Client: The target is a colicin immunity protein from Pseudomonas.

Target sequence: MPESTNHLFAYVRKISDFRPDVTAIVLFNLKVEDDYRVYLEIRFKDYGKLQIEGDHLMLGLDEALESAKFEYGILPIDWRVMSEAEIQRIPFFVGGTSV

Starting minibinder sequence: MEELLKELRELIKKMDDLLAAGPSPEFADKFRKIADEVIDFFKKFRTKYNRYDEVKGKYDEFLAGKITEMEDIIELAKDFLRMLLRVLIYLQNQ

Folding the sequences together gives this model.
Amino acid sequence: MPESTNHLFAYVRKISDFRPDVTAIVLFNLKVEDDYRVYLEIRFKDYGKLQIEGDHLMLGLDEALESAKFEYGILPIDWRVMSEAEIQRIPFFVGGTSV
Amino acid sequence: MEELLKELRELIKKMDDLLAAGPSPEFADKFRKIADEVIDFFKKFRTKYNRYDEVKGKYDEFLAGKITEMEDIIELAKDFLRMLLRVLIYLQNQ
Repeated sequence: MPESTNHLFAYVRKISDFRPDVTAIVLFNLKVEDDYRVYLEIRFKDYGKLQIEGDHLMLGLDEALESAKFEYGILPIDWRVMSEAEIQRIPFFVGGTSV
Repeated sequence: MEELLKELRELIKKMDDLLAAGPSPEFADKFRKIADEVIDFFKKFRTKYNRYDEVKGKYDEFLAGKITEMEDIIELAKDFLRMLLRVLIYLQNQ
């Protein structure tokens, strides 16, 4: 388990039956007014090209880690803390909602 | 905007409190009342959340009696909370 829980990256260990094109996962920490420890799961087809398959809002880190293990075989040792350069490359912080 | 944020925060609290209380015989009825308020909020808000149609479709199945297991109803309530949180996160980053 990484010591930091801010923004995490991992390559998948297994090909998902439901999302076979996903090769990497980002867990992007989002802070909300009520101190929710919310993570945006960002699923990548190709992380280097920022080719995104989709995303899902996780209501906690435990939920996000359990889901990643179940679906993609990702183990605690696979996660690493993202660099500031990597963080700045992420094209969205927010889902497809507009006012 | 202030009134919209107030309503949003109230709905988030209601759904969060329901989920924190956990399973009960009253869960489905309490969920239904809150979910109806959330749907009305999205009608007034004029925001297009990219998964709204998916979540609304699951809710329609729930109303039709096709989703009856407590675990599935709880997961649907979580989907409603996710929708609300995405709107709040969007508004925070404006």

Consultant: All structures and binding outcomes here are computed predictions, not measurements.

Client: Would the T47->I + N50->D variant be predicted to bind better or worse than our first reference, the starting design?

Consultant: Better, by prediction, so it becomes the reference. Both positions lie in a binder loop, where the old residues only graze the target's C-terminal tail. I47 now rests against target V99, a good hydrophobic match, while D50 meets target G96 through a hydrogen bond between backbones. Binder K48 gains a similar bond to target S98, and binder Q92 bonds to the backbone of target K31. The loop seems to settle along the tail, though neither edit can be credited alone.

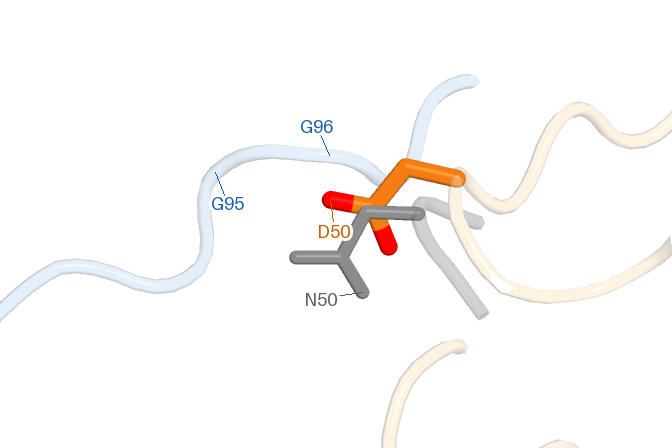
N50->D beside target G95 and G96, with the old side chain gray, the new one orange and target residues blue. The close-ups each come from a single predicted structure, whose polar contacts are dashed; the discussion ignores those that don't recur across predictions.

Client: How does Y49->Q compare with the reference in predicted affinity?

Consultant: It is predicted to outperform the reference and is carried forward with the first two edits. In the same loop, tyrosine only skims target G96 and T97, whereas glutamine hydrogen-bonds to T97. Binder K48 also settles against target S98. A slim, flexible amide probably suits this polar stretch better than a bulky ring.

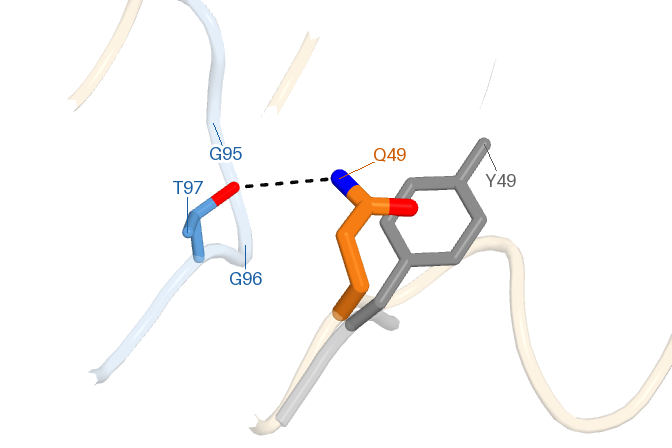
Y49->Q beside target G95, G96 and T97.

Client: How would modelled binding shift if the binder took on L4->I + D50->Q?

Consultant: It would likely weaken, so the reference stays. Binder position 4, in helix 1, hardly reaches target V99 with either side chain, and Q50 keeps the backbone bond to target G96. Elsewhere, binder K48 and I89 lose packing against target S98 and L57, respectively. The contacts at the edited positions do not explain the decline.

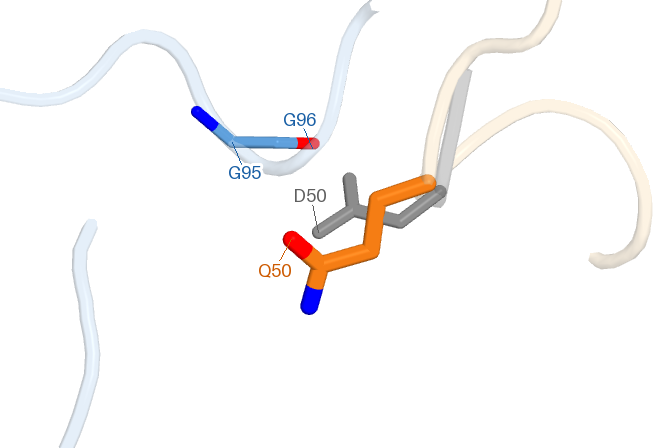
D50->Q beside target G95 and G96.

Client: Would E71->D be expected to bind better or worse than the reference?

Consultant: Neither; the prediction is about the same, and the reference is kept. This helix 4 position has no lasting contact with the target before or after, and the edit shortens the side chain while preserving its charge.

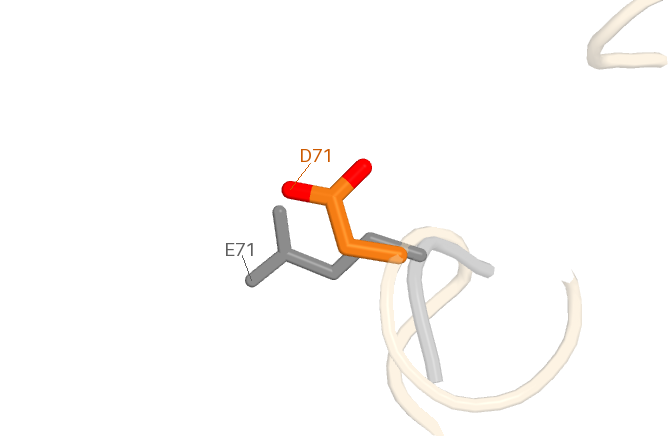
E71->D, with no target residue near enough to be drawn.

Client: How does the predicted affinity of K48->S + L88->D compare?

Consultant: It falls far short of the reference in the prediction. S48 makes its backbone bond with target V99 instead of S98, and binder Q49 and D50 lose their bonds to the tail, suggesting that the loop slips out of register. In helix 4, L88 touches target V32 and E33, while D88 keeps only V32. Placing an acid near target E33 may also be costly, but the two effects cannot be separated.

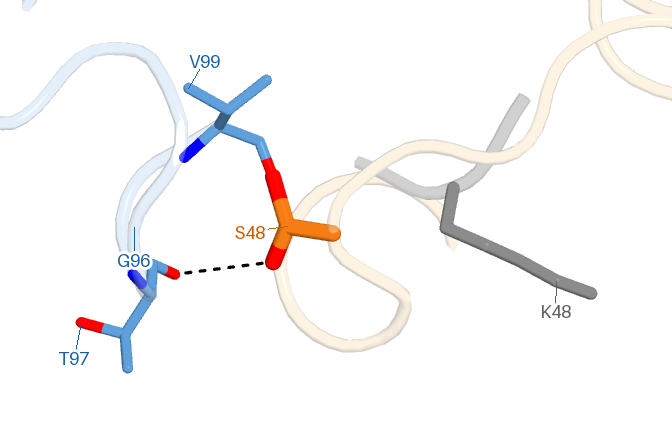
K48->S beside target G96, T97 and V99, with the old binder laid onto the new pose.

Client: How would predicted binding change with D16->T + R82->L?

Consultant: It would probably weaken sharply. Binder R82, in helix 4, lies against target H56, L57 and L59, hydrogen-bonds to H56 and the L57 backbone, and forms a salt bridge with E63. Leucine can make none of those polar links and simply touches target L40 and L57. In helix 1, T16 trades a salt bridge with target R37 for contact with Y36. The pose shifts, and binder R9 loses its salt bridge to target E33. Either edit could contribute.

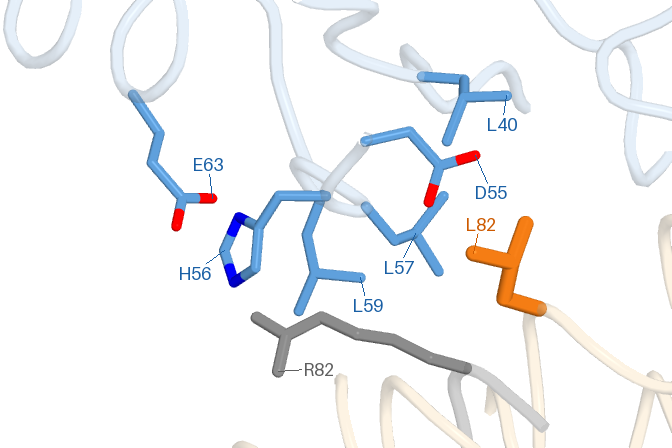
R82->L among target L40, D55, H56, L57, L59 and E63.

Client: Is Q49->Y + R86->K predicted to bind better or worse?

Consultant: Far worse than the reference, by prediction. Restoring tyrosine gives up the hydrogen bond to target T97 and undoes an earlier gain. In helix 4, K86 still touches target L57 and V94 but lacks arginine's salt bridge to D55, and binder R51 loses its own bridge to that residue. The size of the drop suggests that lysine adds a cost despite keeping the charge.

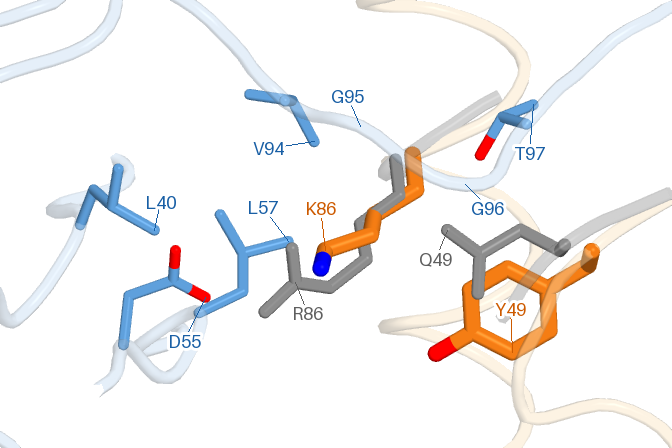
Q49->Y + R86->K, with target residues including D55, L57, V94 and T97.

Client: Where does L88->Y + N93->W stand in computed affinity?

Consultant: It is predicted to fall short of the reference. Both edits put rings near the end of helix 4. Y88 keeps contact with target V32 and hydrogen-bonds to E33, while W93 reaches target F93 as well as F92. However, binder R9 loses packing against target E33, as does binder I89 against target L57. The added bulk may disturb neighbouring contacts more than it helps.

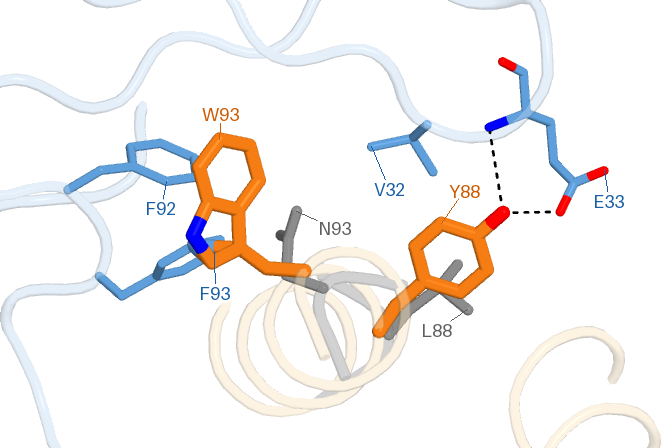
L88->Y + N93->W beside target V32, E33, F92 and F93.

Client: What would R51->S do to modelled binding?

Consultant: It would likely weaken it. From helix 3, binder R51 forms a salt bridge with target D55 and hydrogen-bonds to its backbone. Serine, short and neutral, holds no steady contact with the target. As this edit stands alone, it is good evidence that arginine's reach and charge are useful here.

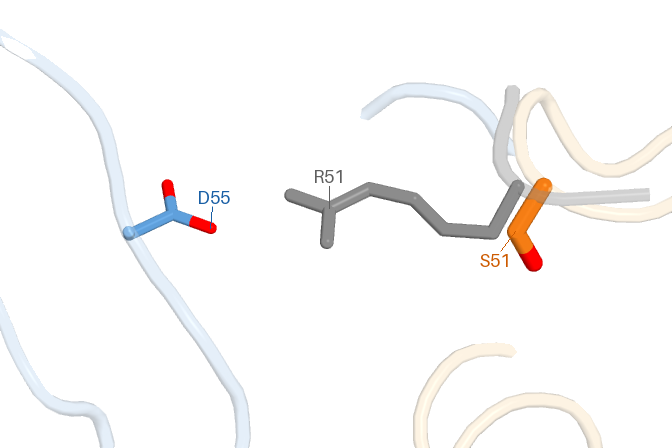
R51->S beside target D55.

Client: Would I47->T + R51->E be expected to bind better or worse?

Consultant: Worse than the reference, as modelled. T47 gives up the hydrophobic contact with target V99 and only brushes S98, and binder residues 48 to 50 lose their hydrogen bonds to the tail. E51 loses both links to target D55, whose negative charge it now shares. Both edits plausibly hurt, in unknown proportions.

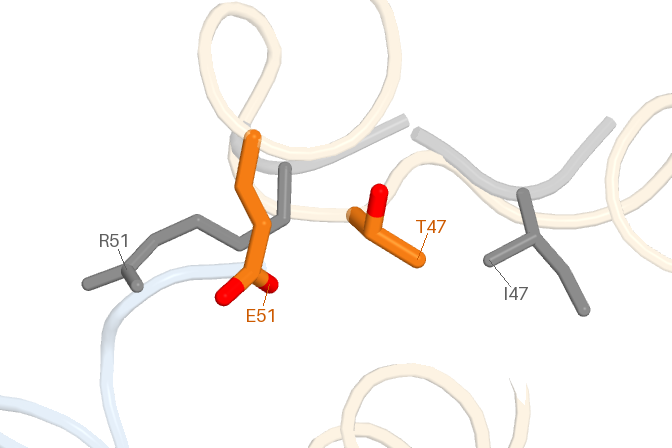
I47->T + R51->E, with the old binder laid onto the new pose and no target residue near enough to be drawn.

Client: How does D16->P + Y90->M compare in predicted affinity?

Consultant: It is predicted to trail the reference by a wide margin. P16 loses the salt bridge to target R37, and proline, lacking a backbone NH, may distort helix 1. In helix 4, M90 touches target T97 and V99 just as tyrosine does. Binder R9 and L88 also lose packing against target E33. Proline is the likelier cause on chemical grounds, but no variant isolates it.

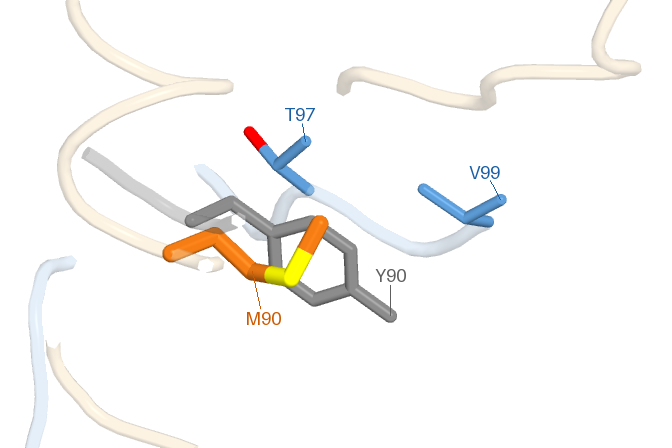
Y90->M beside target T97 and V99.

Client: How would computed binding shift if the binder took on Q49->H?

Consultant: It would probably weaken a great deal. Like tyrosine, histidine merely grazes target G96 and T97, without glutamine's hydrogen bond. Binder K48 loses packing against target S98, and binder R51 loses its salt bridge to target D55. Both rings seem poorly shaped for this loop position, even though each carries a polar group.

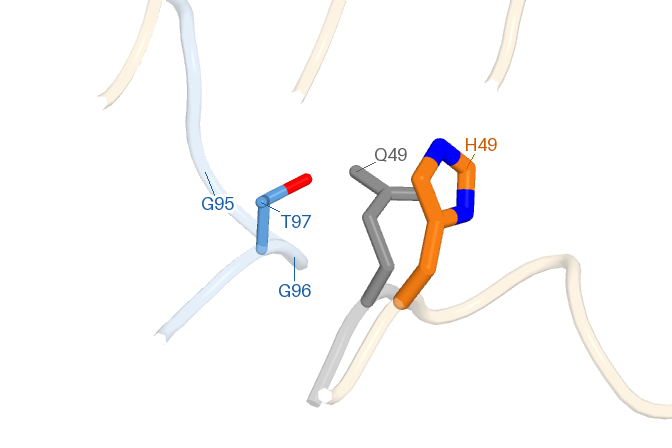
Q49->H beside target G95, G96 and T97.

Client: Is D50->H expected to bind better or worse than the reference?

Consultant: Worse, in the prediction. Histidine keeps the backbone bond to target G96 and adds a bond to the G95 backbone. Yet binder R51 loses its salt bridge to target D55, and binder K48 its packing against target S98. Aspartate may help position its neighbours, since the backbone bond alone does not set it apart from histidine or glutamine.

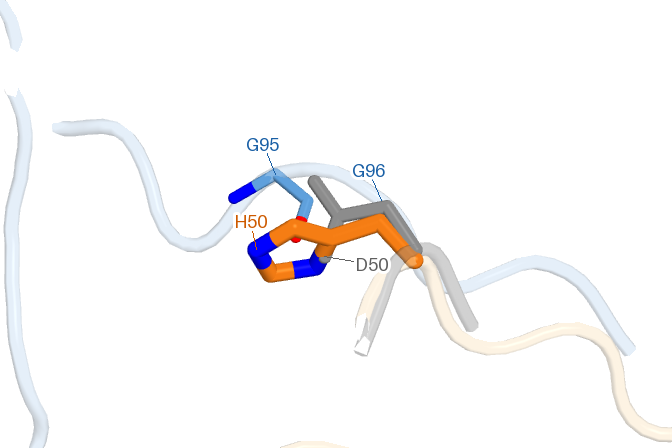
D50->H beside target G95 and G96.

Client: How does the modelled affinity of I47->R + R82->T compare?

Consultant: It is predicted to fall far below the reference. R47 loses isoleucine's contact with target V99. T82 still touches target L57 and L59 but is presumably too short for arginine's hydrogen bonds and its salt bridge to target E63. The binder shifts position, with its D16 leaving target R37 for Y36. Two separate patches suffer, so neither edit takes the blame alone.

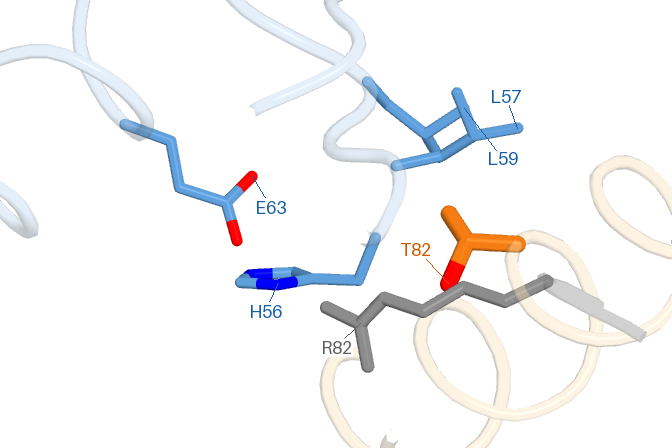
R82->T among target H56, L57, L59 and E63.

Client: How would predicted binding shift with K48->Q + N93->A?

Consultant: It would probably not shift, and the reference stays. Q48 keeps both the backbone bond and the packing with target S98, so lysine's charge appears unnecessary. A93 drops the contact with target F92 at no evident cost, suggesting that this contact is peripheral.

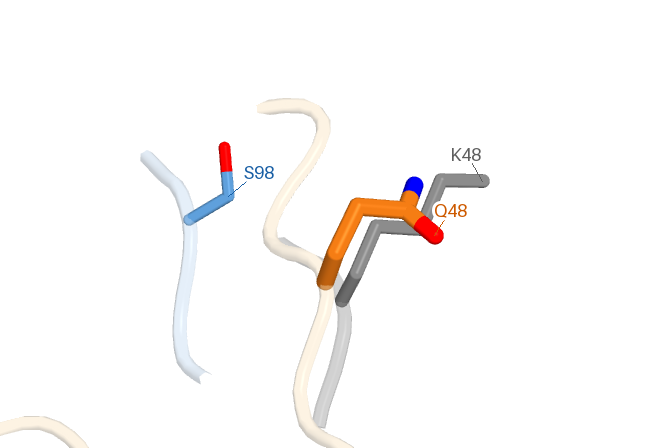
K48->Q beside target S98.

Client: Would L85->W + V87->N be predicted to bind better or worse?

Consultant: Much worse than the reference, as computed. In helix 4, L85 sits against target L57, and tryptophan spreads onto V32, D35, R37 and V38 as well. N87 contacts target T97, which valine scarcely reaches. The added contacts do not explain the loss. The large ring may crowd the interface, or asparagine may destabilize the helix.

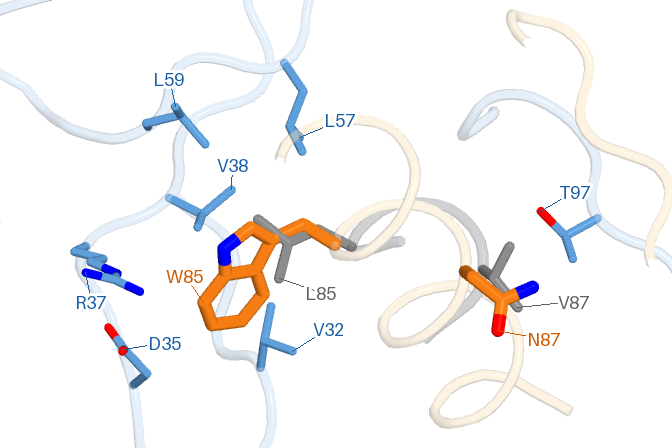
L85->W + V87->N, with target residues including V32, R37, V38, L57 and T97.

Client: Where does I89->D + Q92->V stand in predicted affinity?

Consultant: Far short of the reference, by prediction. Binder I89, in helix 4, nestles among target V32, L57 and V94. Aspartate touches only target L30 and brings a charge into a hydrophobic patch. V92 contacts target E33 but cannot make glutamine's hydrogen bonds to the K31 and E33 backbones. Binder D16 also loses its bridge to target R37. Both edits look chemically mismatched.

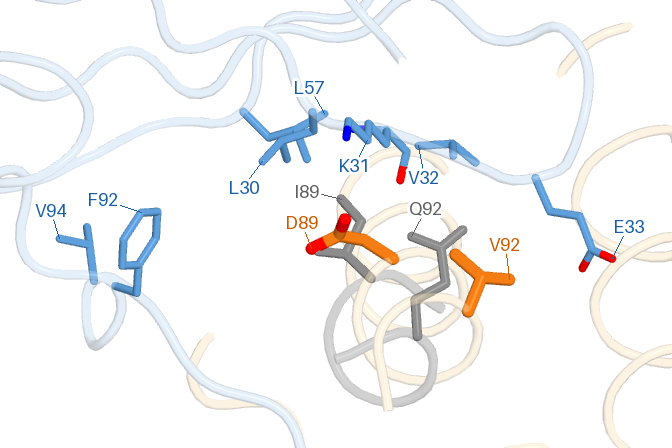
I89->D + Q92->V, with target residues including L30, K31, V32, E33, L57 and V94.

Client: What would Q49->N + K78->M do to modelled binding?

Consultant: It would likely weaken it. N49 still hydrogen-bonds to target T97, and M78, in helix 4, leans on target L59 as lysine does. Packing against target S98 passes from binder K48 to binder Y90. The shorter amide or the lost charge might matter, but the contacts leave the cause open.

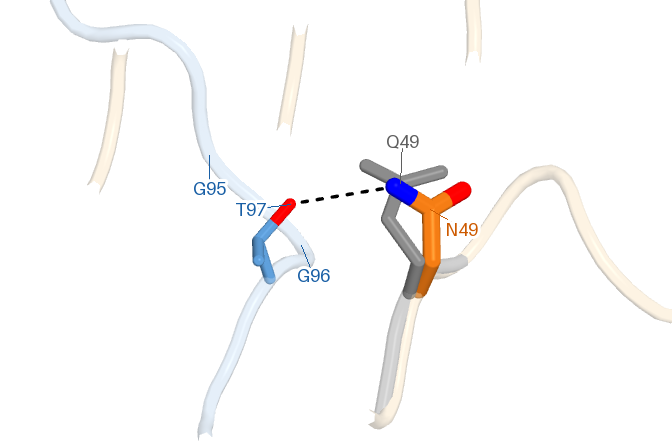
Q49->N beside target G95, G96 and T97.

Client: Would L4->I + R82->K be expected to bind better or worse?

Consultant: Far worse than the reference, as modelled. I4 again hardly reaches target V99. K82 keeps the hydrogen bond to target H56 and the salt bridge to E63, but loses the packing against H56 and the bond to the L57 backbone. Binder R51 also loses its bridge to target D55. Arginine's flat head, with several hydrogen-bond donors, may be what this site needs, although L4->I is never tested alone.

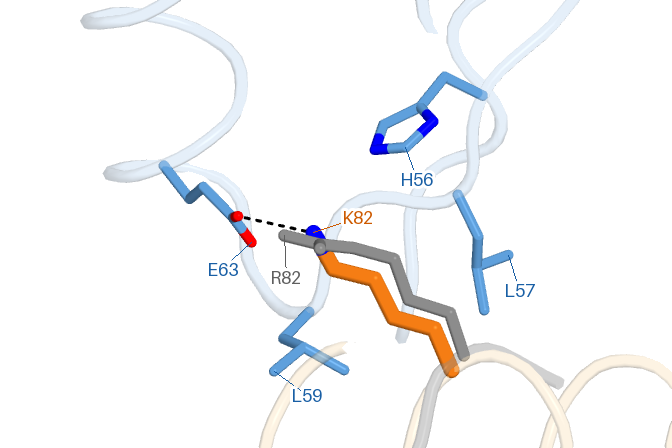
R82->K among target H56, L57, L59 and E63.

Client: Which design is best overall?

Consultant: The reference carrying T47->I + Y49->Q + N50->D. It is predicted to bind far better than the start, with a confidently modelled interface.

Final sequence: MEELLKELRELIKKMDDLLAAGPSPEFADKFRKIADEVIDFFKKFRIKQDRYDEVKGKYDEFLAGKITEMEDIIELAKDFLRMLLRVLIYLQNQ

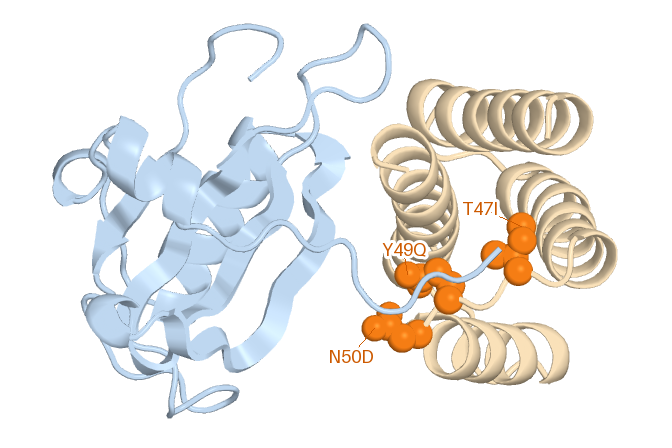
The whole final complex, with the target pale blue, the binder pale orange and side chains that differ from the start as orange spheres.

Client: What does this target want from a binder?

Consultant: The predictions favor a loop that follows the target's tail, backbone to backbone. That means hydrophobic I47 against target V99, Q49 bonding to target T97, and D50 beside target G96, with lysine or glutamine at binder position 48.

They also favor a helix 4 that covers the target's hydrophobic V32, L57, L59 and V94 with aliphatic residues, here binder L81, L85, L88 and I89. Polar links surround this patch: binder R82 engages target H56, L57 and E63, binder R51 and R86 pair with target D55, and binder Q92 bonds to the target backbone. From helix 1, binder R9 and D16 pair with target E33 and R37, respectively.

On the binder, the predictions argue most directly against tyrosine or histidine at 49, histidine at 50 and losing arginine at 51. Paired edits give less certain warnings against replacing R82 or R86, even with lysine, and against acids at 88 or 89, bulky rings at 85 or 88, and proline in helix 1. Preserving the loop's register and the arginines' links appears to matter more than adding contacts.